# Nanobody mutations against Fusibacter thioredoxin

The site on Fusibacter thioredoxin posed a problem of mixed chemistry. A short helix and its neighboring loops placed leucine, isoleucine and valine beside arginines, lysine and glutamate, so a binder had to cover nonpolar surface while accommodating charges and exposed backbone.

Target sequence: MIELSKENFQEEVISKNGLVIVDFFGDGCEPCKALMPEFEAIASEFNGKAHFGKLNTTAERKLAISQRVLGIPTVVFYKDGQRIAECTKEAANRQVIVENILKHL

Starting nanobody (VHH): QVQLVESGGGLVQAGDSLRLSCAASGRTDSIYLMGWFRQAPGKERERVASIDVDGGRTDYADSVKGRFTISRDNAKRTLYLQMNTLKPEDTAVYYCAAADDNFETYWGQGTQVTVSS

The two are predicted to dock like this:
């Protein structure tokens, strides 16, 4: 799982072929901390089938705003550089994330 | 603290139009994104449309492109959703949403839209 920033977002997400899933989180966000172990487990399960990244909105605020992040945590699904789905806050859970991955592989 | 109040929902027939409104009040200075979401019974809440507060760039779910139009009146702090050519599958509770620049999310209480055939 890659840590995303303004330096690598274009290459790792926008110019990347295939499915890329990004967890937008922030410092001091307890629901974000709770989601992260689940997101890492999902990333391991789909290793080689999709790309996974995380983006700290506290450190990369402008980048997060540019990606239309409604709130945190938000998991955004990109296919061939295009946003195709998202889940935010309580909807950002294992079941919803896995459903979206399987739907768009 | 931001308050969002939706209005304009109701019962209409397939092919009809309906316009939803969302009045925003409170500390709206830092809101950067607004949108409409909907939730049909037994389904997850889904994004219908969003609009950037500053640039006015819009985004739509594929299922509503060409039929729905999101717009905003900055002076009145009001968000609109014009829904044309309504279909029974558009039946849902419609929620207004806003995000501030600390990524706090604010939701309205929702307005019911029911489209009969």

Residues are numbered sequentially along each chain, without an antibody numbering scheme. All structures and effects on binding came from computer modelling, and none was measured. Each design was built on and compared with the template, the best design up to that point. All mutations were in the nanobody.

## S50G and T58S

The CDR2 pair S50G and T58S underperformed the template in silico. S50 had hydrogen-bonded to target R68, which T58 only grazed. Glycine removed that hydroxyl, but the design had no reliable pose, and the cost could not be assigned from this pair alone.

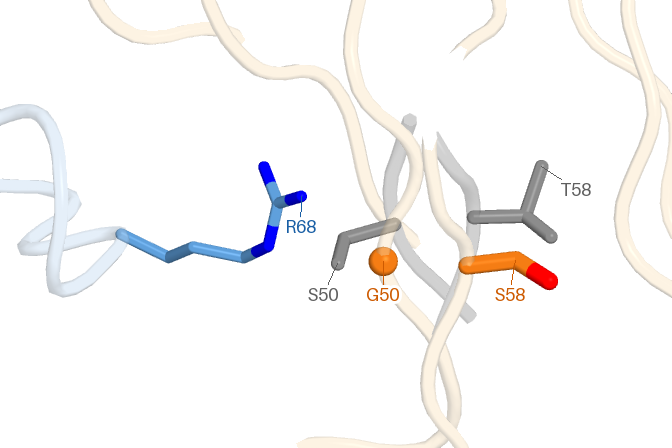
S50G and T58S near target R68, with old side chains in gray, new ones in orange and target residues in blue. Throughout, dashed lines are the polar contacts of just the one model drawn; the text counts only contacts that most of the models share.

## Y32K and A99F

Together, Y32K in CDR1 and A99F in CDR3 were computed to be highly unfavorable. Y32 had rested on target I65 and hydrogen-bonded to the target's V69 backbone, while A99 lay against target L70. The model could not place this design confidently. Either a new charge near the target's arginines or a crowding ring could have been responsible.

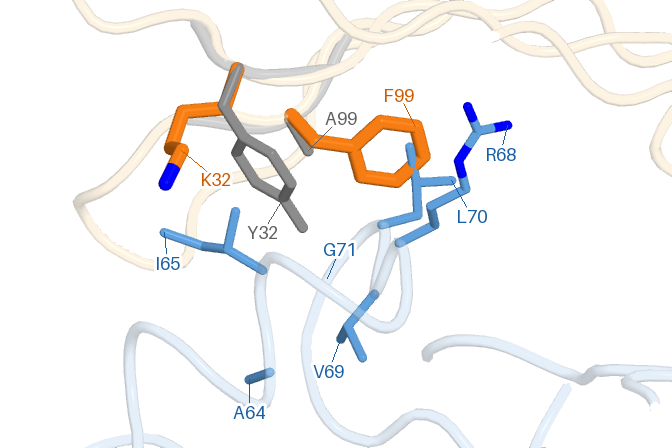
Y32K and A99F overlaid on the template pose, with target I65, R68, V69 and L70.

## F103L

F103L, in CDR3, underperformed in silico. The phenylalanine had occupied a mostly nonpolar pocket formed by target T57, R61, A64, I65, V69, G71 and I72. No dependable pose emerged with leucine, whose shorter, branched side chain may have filled the pocket poorly.

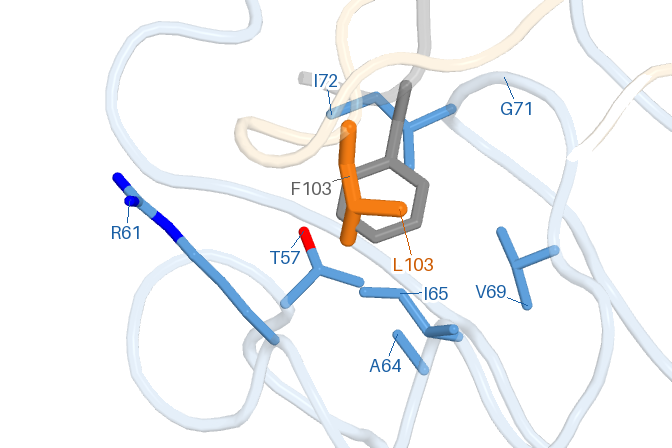
F103L among target T57, R61, A64, I65, V69 and I72.

## Y32W and L33I

The CDR1 mutations Y32W and L33I were computed to be about neutral. W32 packed against target I65 and V69 without tyrosine's hydrogen bond, and I33 kept target L70 but let go of R68. Nanobody T105 and W107 lost their packing on L70, and nanobody R47 approached the similarly charged R68. The new packing may have offset these losses, but the template was retained.

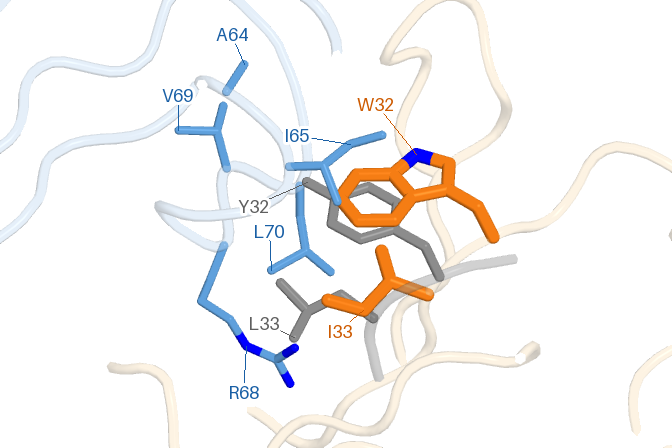
Y32W and L33I beside target I65, R68, V69 and L70.

## F103M

F103M performed on a par with the template in silico and was not adopted. Of the ring's target partners, methionine kept only T57, R61 and A64, and nanobody A99 and T105 lost contact with target L70. Meanwhile, framework residues E44 and R47 packed on target A91 and E86, and R45 formed a salt bridge with target E90. A flexible nonpolar chain may have permitted this compensating shift.

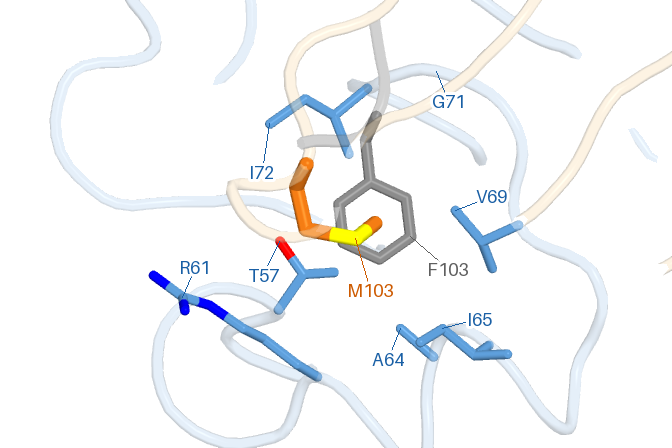
F103M with target T57, R61, A64, I65, V69 and I72.

## F103T

F103T underperformed by a wide margin in silico. Its binding mode was uncertain, but a small, partly polar threonine would probably have left much of the phenylalanine's pocket empty.

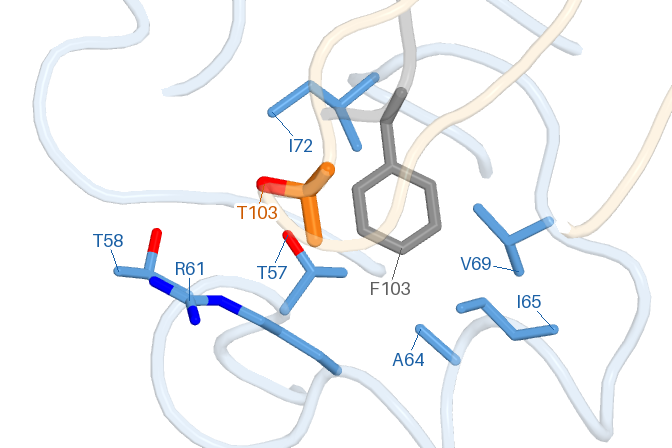
F103T near target T57, R61, A64, I65, V69 and I72.

## F103E

The computed effect of F103E was strongly unfavorable, and no credible pose was found. Although target R61 bordered the pocket, a carboxylate would likely have shed water at great cost to sit where the ring had met target I65, V69 and I72.

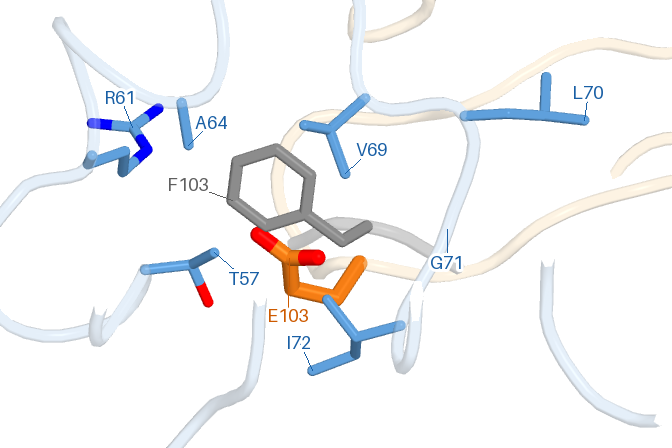
F103E superimposed on the template pose, with target R61, A64, V69 and I72.

## A97M

A97M, in CDR3, badly underperformed in silico. The alanine had only brushed target L70, and the mutant could not be positioned reliably. A light contact apparently did not mean that there was room for a long side chain.

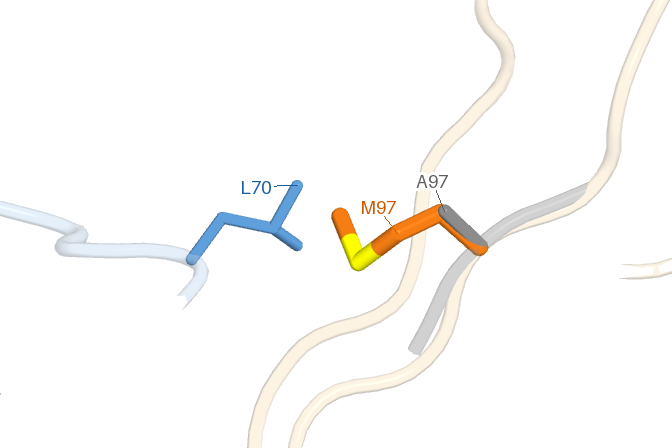
A97M overlaid on the template pose beside target L70.

## F103Y

F103Y was computed to be very unfavorable. The design lacked a trustworthy pose despite differing by a single hydroxyl. The pocket around the phenylalanine may have offered that group neither space nor a hydrogen-bond partner.

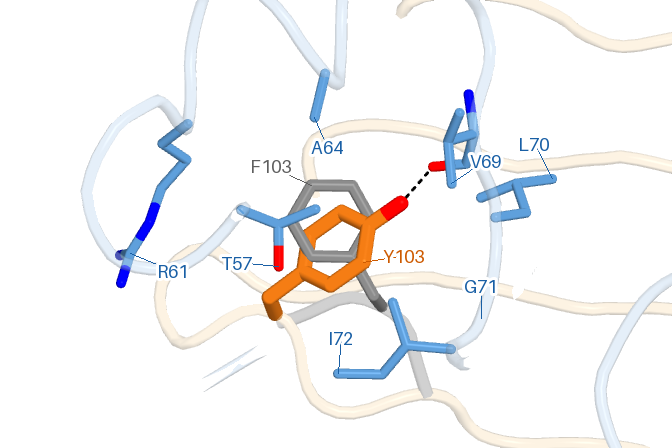
F103Y among target T57, R61, A64, V69 and I72.

## T58S

On its own, T58S made little difference in silico, and T58 was kept. Both side chains made only glancing contact with target R68. This pointed to S50G, and perhaps its lost hydrogen bond, as the likely liability in the earlier pair.

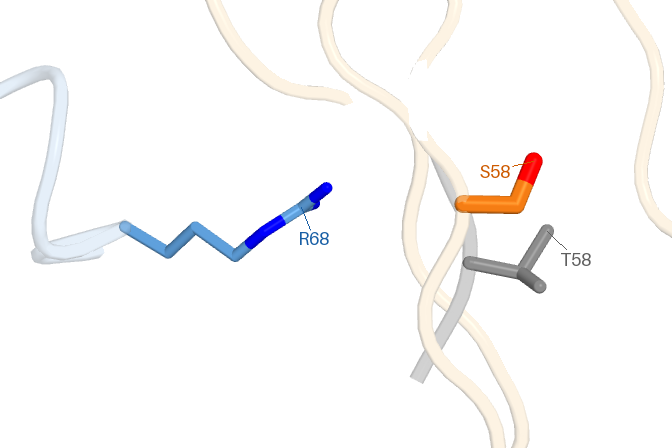
T58S beside target R68.

## A99S

A99S underperformed the template in silico. The alanine methyl had packed against target L70, and the serine design gave no clear pose. As the two residues are similar in size, polarity against the leucine was the more plausible cause.

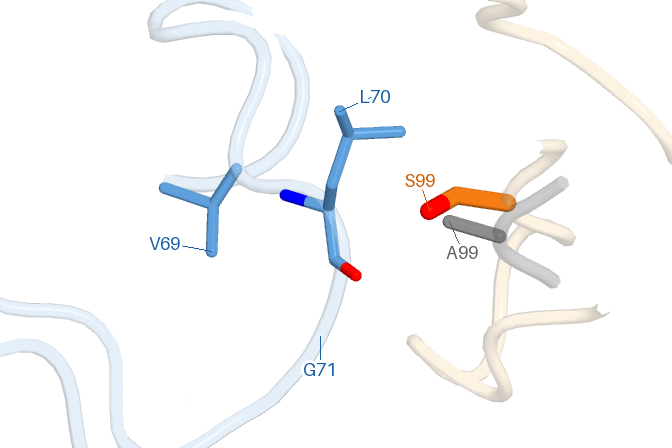
A99S near target V69, L70 and G71.

## F103W

Computation found F103W unfavorable, with no well-defined pose. Tryptophan remained aromatic, but its larger ring system probably fitted the phenylalanine's pocket poorly. The position seemed to depend on shape as well as hydrophobicity.

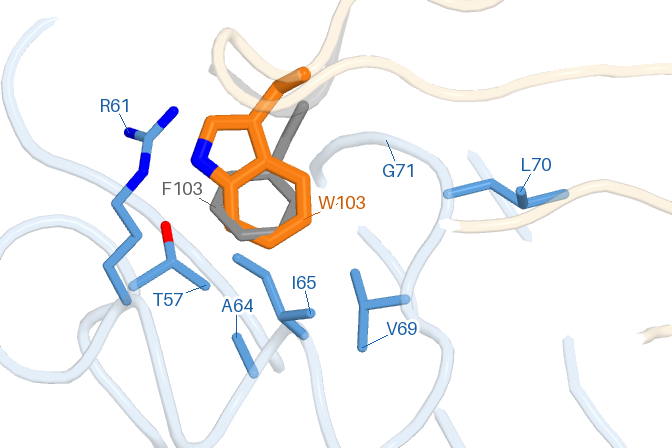
F103W with target T57, R61, A64, I65, V69 and L70.

## T105S

T105S, in CDR3, outperformed the template in silico and was carried forward. Serine still packed on target L70 but lost threonine's hydrogen bond to that residue's backbone. New hydrogen bonds joined nanobody R47 to the target's R68 backbone and nanobody N102 to target R61. Removing a methyl may have let the interface settle differently, since the local contacts did not explain the gain.

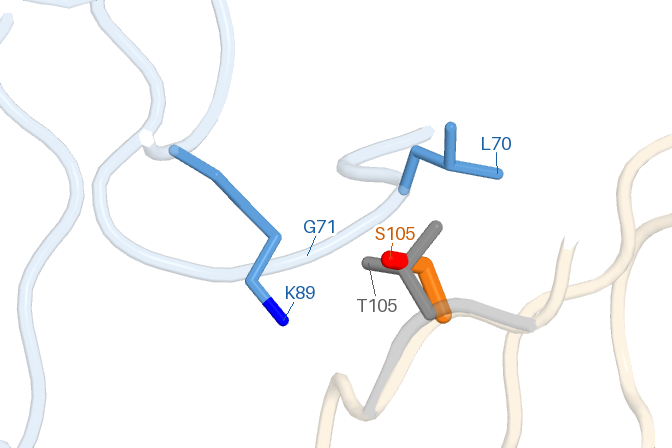
T105S beside target L70, G71 and K89.

## A99V

A99V was computed to be severely unfavorable, and its pose was unresolved. Valine preserved the nonpolar character of alanine's contact with target L70, so its branched bulk was the likely problem. Alongside the serine result, this suggested a need for a side chain both small and nonpolar.

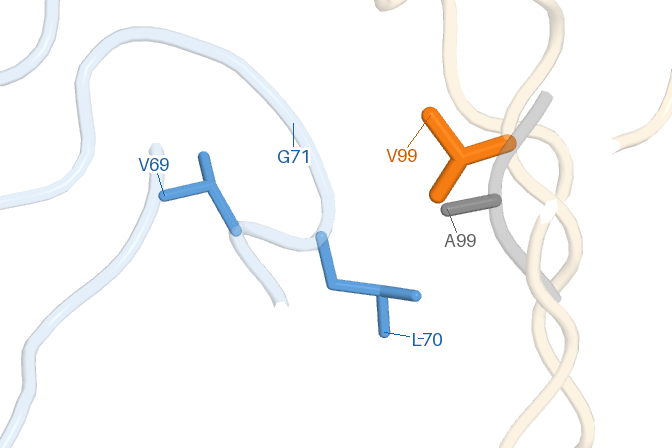
A99V near target V69, L70 and G71.

## D52I

The CDR2 mutation D52I was computed to be favorable and joined T105S in the template. A salt bridge with target R68 gave way to packing against the same arginine, and the hydrogen bond from nanobody N102 to target R61 disappeared. Arginine offers nonpolar surface along its stem, and covering it may have been worth more than an ion pair competing with water.

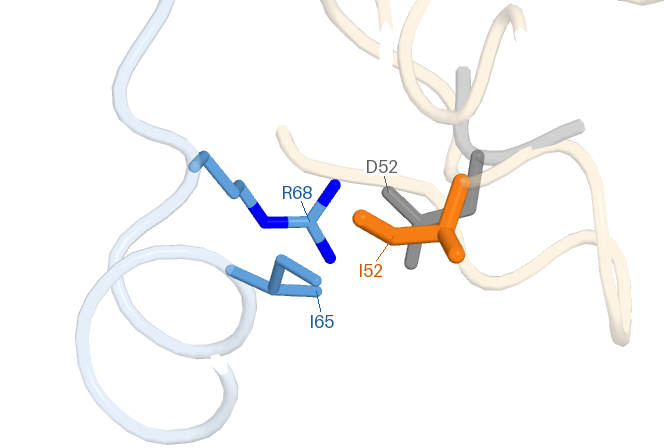
D52I with target I65 and R68.

## R57S

R57S, also in CDR2, roughly matched the template in silico and was not retained. R57 had placed a positive charge near target R68, whereas S57 hydrogen-bonded to it through both backbone and side chain. These contacts did not explain why the seemingly better pairing brought no clear gain.

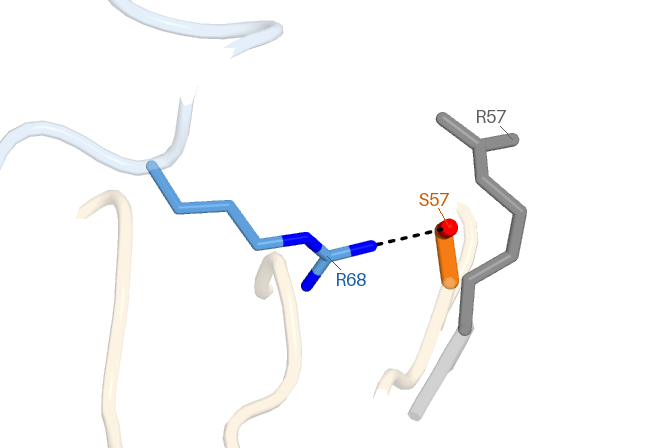
R57S beside target R68.

## F103L with S105 and I52

Repeated on the updated template, F103L underperformed heavily in silico. The ring had packed on target T57, A64, I65, V69, G71 and I72, and leucine again yielded no reliable pose. The changes elsewhere had apparently not eased the demands of this pocket.

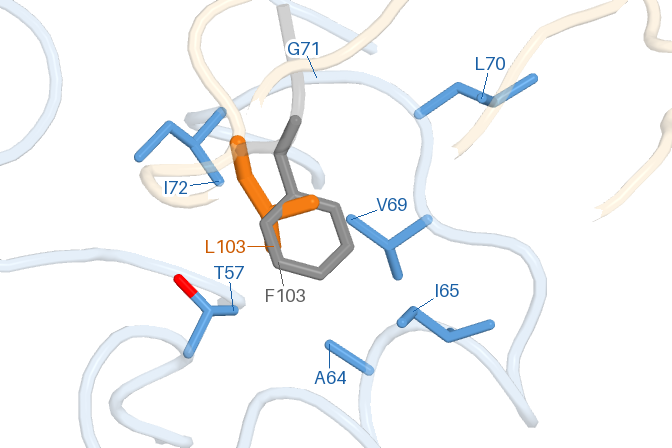
F103L among target T57, A64, I65, V69 and I72.

## E104Q

E104Q, in CDR3, was essentially neutral in silico, so E104 stayed. Its salt bridge with target K89 was replaced by faint contacts with K89 and L70, suggesting that the ion pair contributed little to predicted binding.

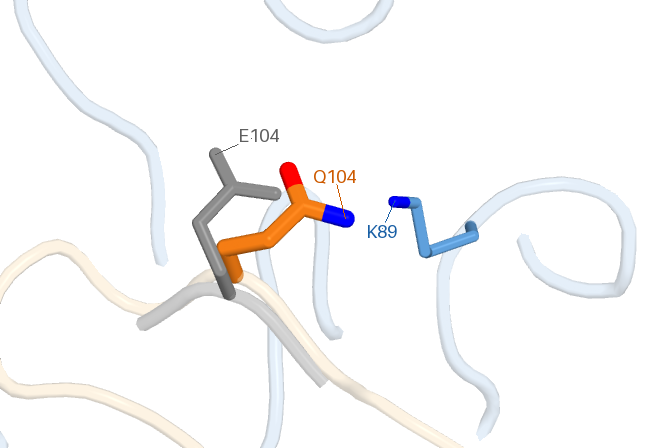
E104Q beside target K89.

## Y32M and D101E

Y32M in CDR1 and D101E in CDR3 together outperformed the template in silico, and both were kept. M32 stayed on target I65 but lost the hydrogen bond to the target's V69 backbone. Like aspartate, E101 bonded to target R61 through its own backbone.

Elsewhere, nanobody I52 gained packing on target I65, and S105 hydrogen-bonded to target K89. Nanobody E44 moved away from the like charge of target E99, while D59 lost its packing on target R68 and E104 its salt bridge with K89. Better coverage of I65 may have helped, but neither mutation was tested alone.

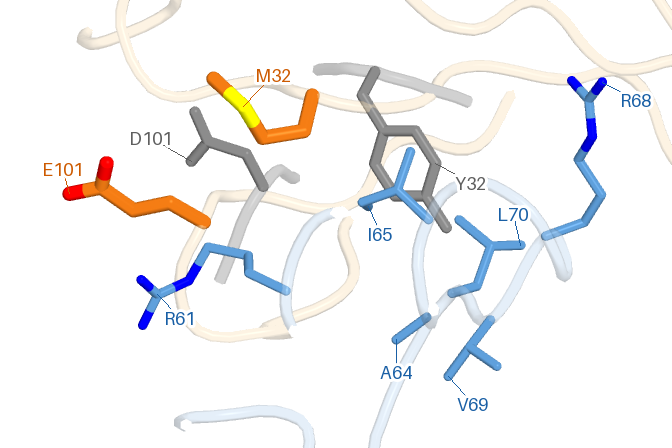
Y32M and D101E with target R61, I65, R68 and V69.

## The final design

The best design combined Y32M, D52I, D101E and T105S. It far outperformed the starting nanobody in silico, and its interface was predicted with confidence.

Final sequence: QVQLVESGGGLVQAGDSLRLSCAASGRTDSIMLMGWFRQAPGKERERVASIIVDGGRTDYADSVKGRFTISRDNAKRTLYLQMNTLKPEDTAVYYCAAADENFESYWGQGTQVTVSS

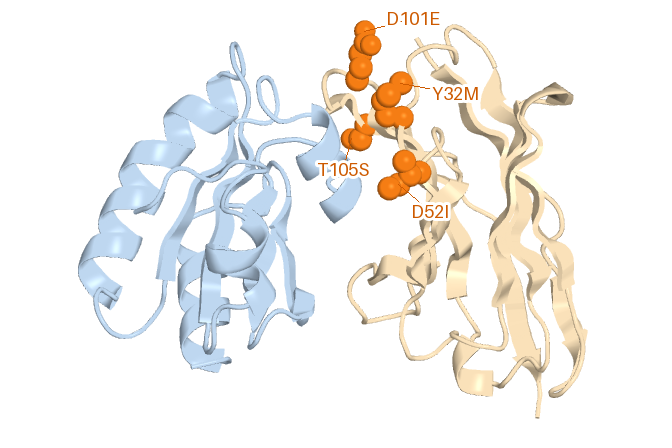
The final complex, with the target in pale blue, the nanobody in pale orange and mutated side chains as orange spheres.

## What the predictions favored at this site

The predictions favored a close nonpolar fit in two places. The pocket lined by target A64, I65, V69 and I72 suited phenylalanine at nanobody position 103. Only methionine matched it, with rearranged contacts, while leucine, tryptophan and the polar or charged replacements fell short. Target L70 was enclosed by nanobody L33, F37, A97, A99, S105 and W107. Here the modelling favored serine over threonine at 105 and keeping both alanines, avoiding added bulk at either and a hydroxyl at 99.

Around target I65 and R68, the preferred design combined nonpolar side chains at nanobody positions 32 and 52 with hydrogen bonds from S50 and the R57 backbone. Nanobody R47 and D59 formed salt bridges with target E86 and R83, and the E101 backbone held target R61, though the value of these contacts was not isolated. Where charge pairing was tested, it was dispensable: the predictions tolerated losing the salt bridge at 104 and favored trading the one at 52 for packing.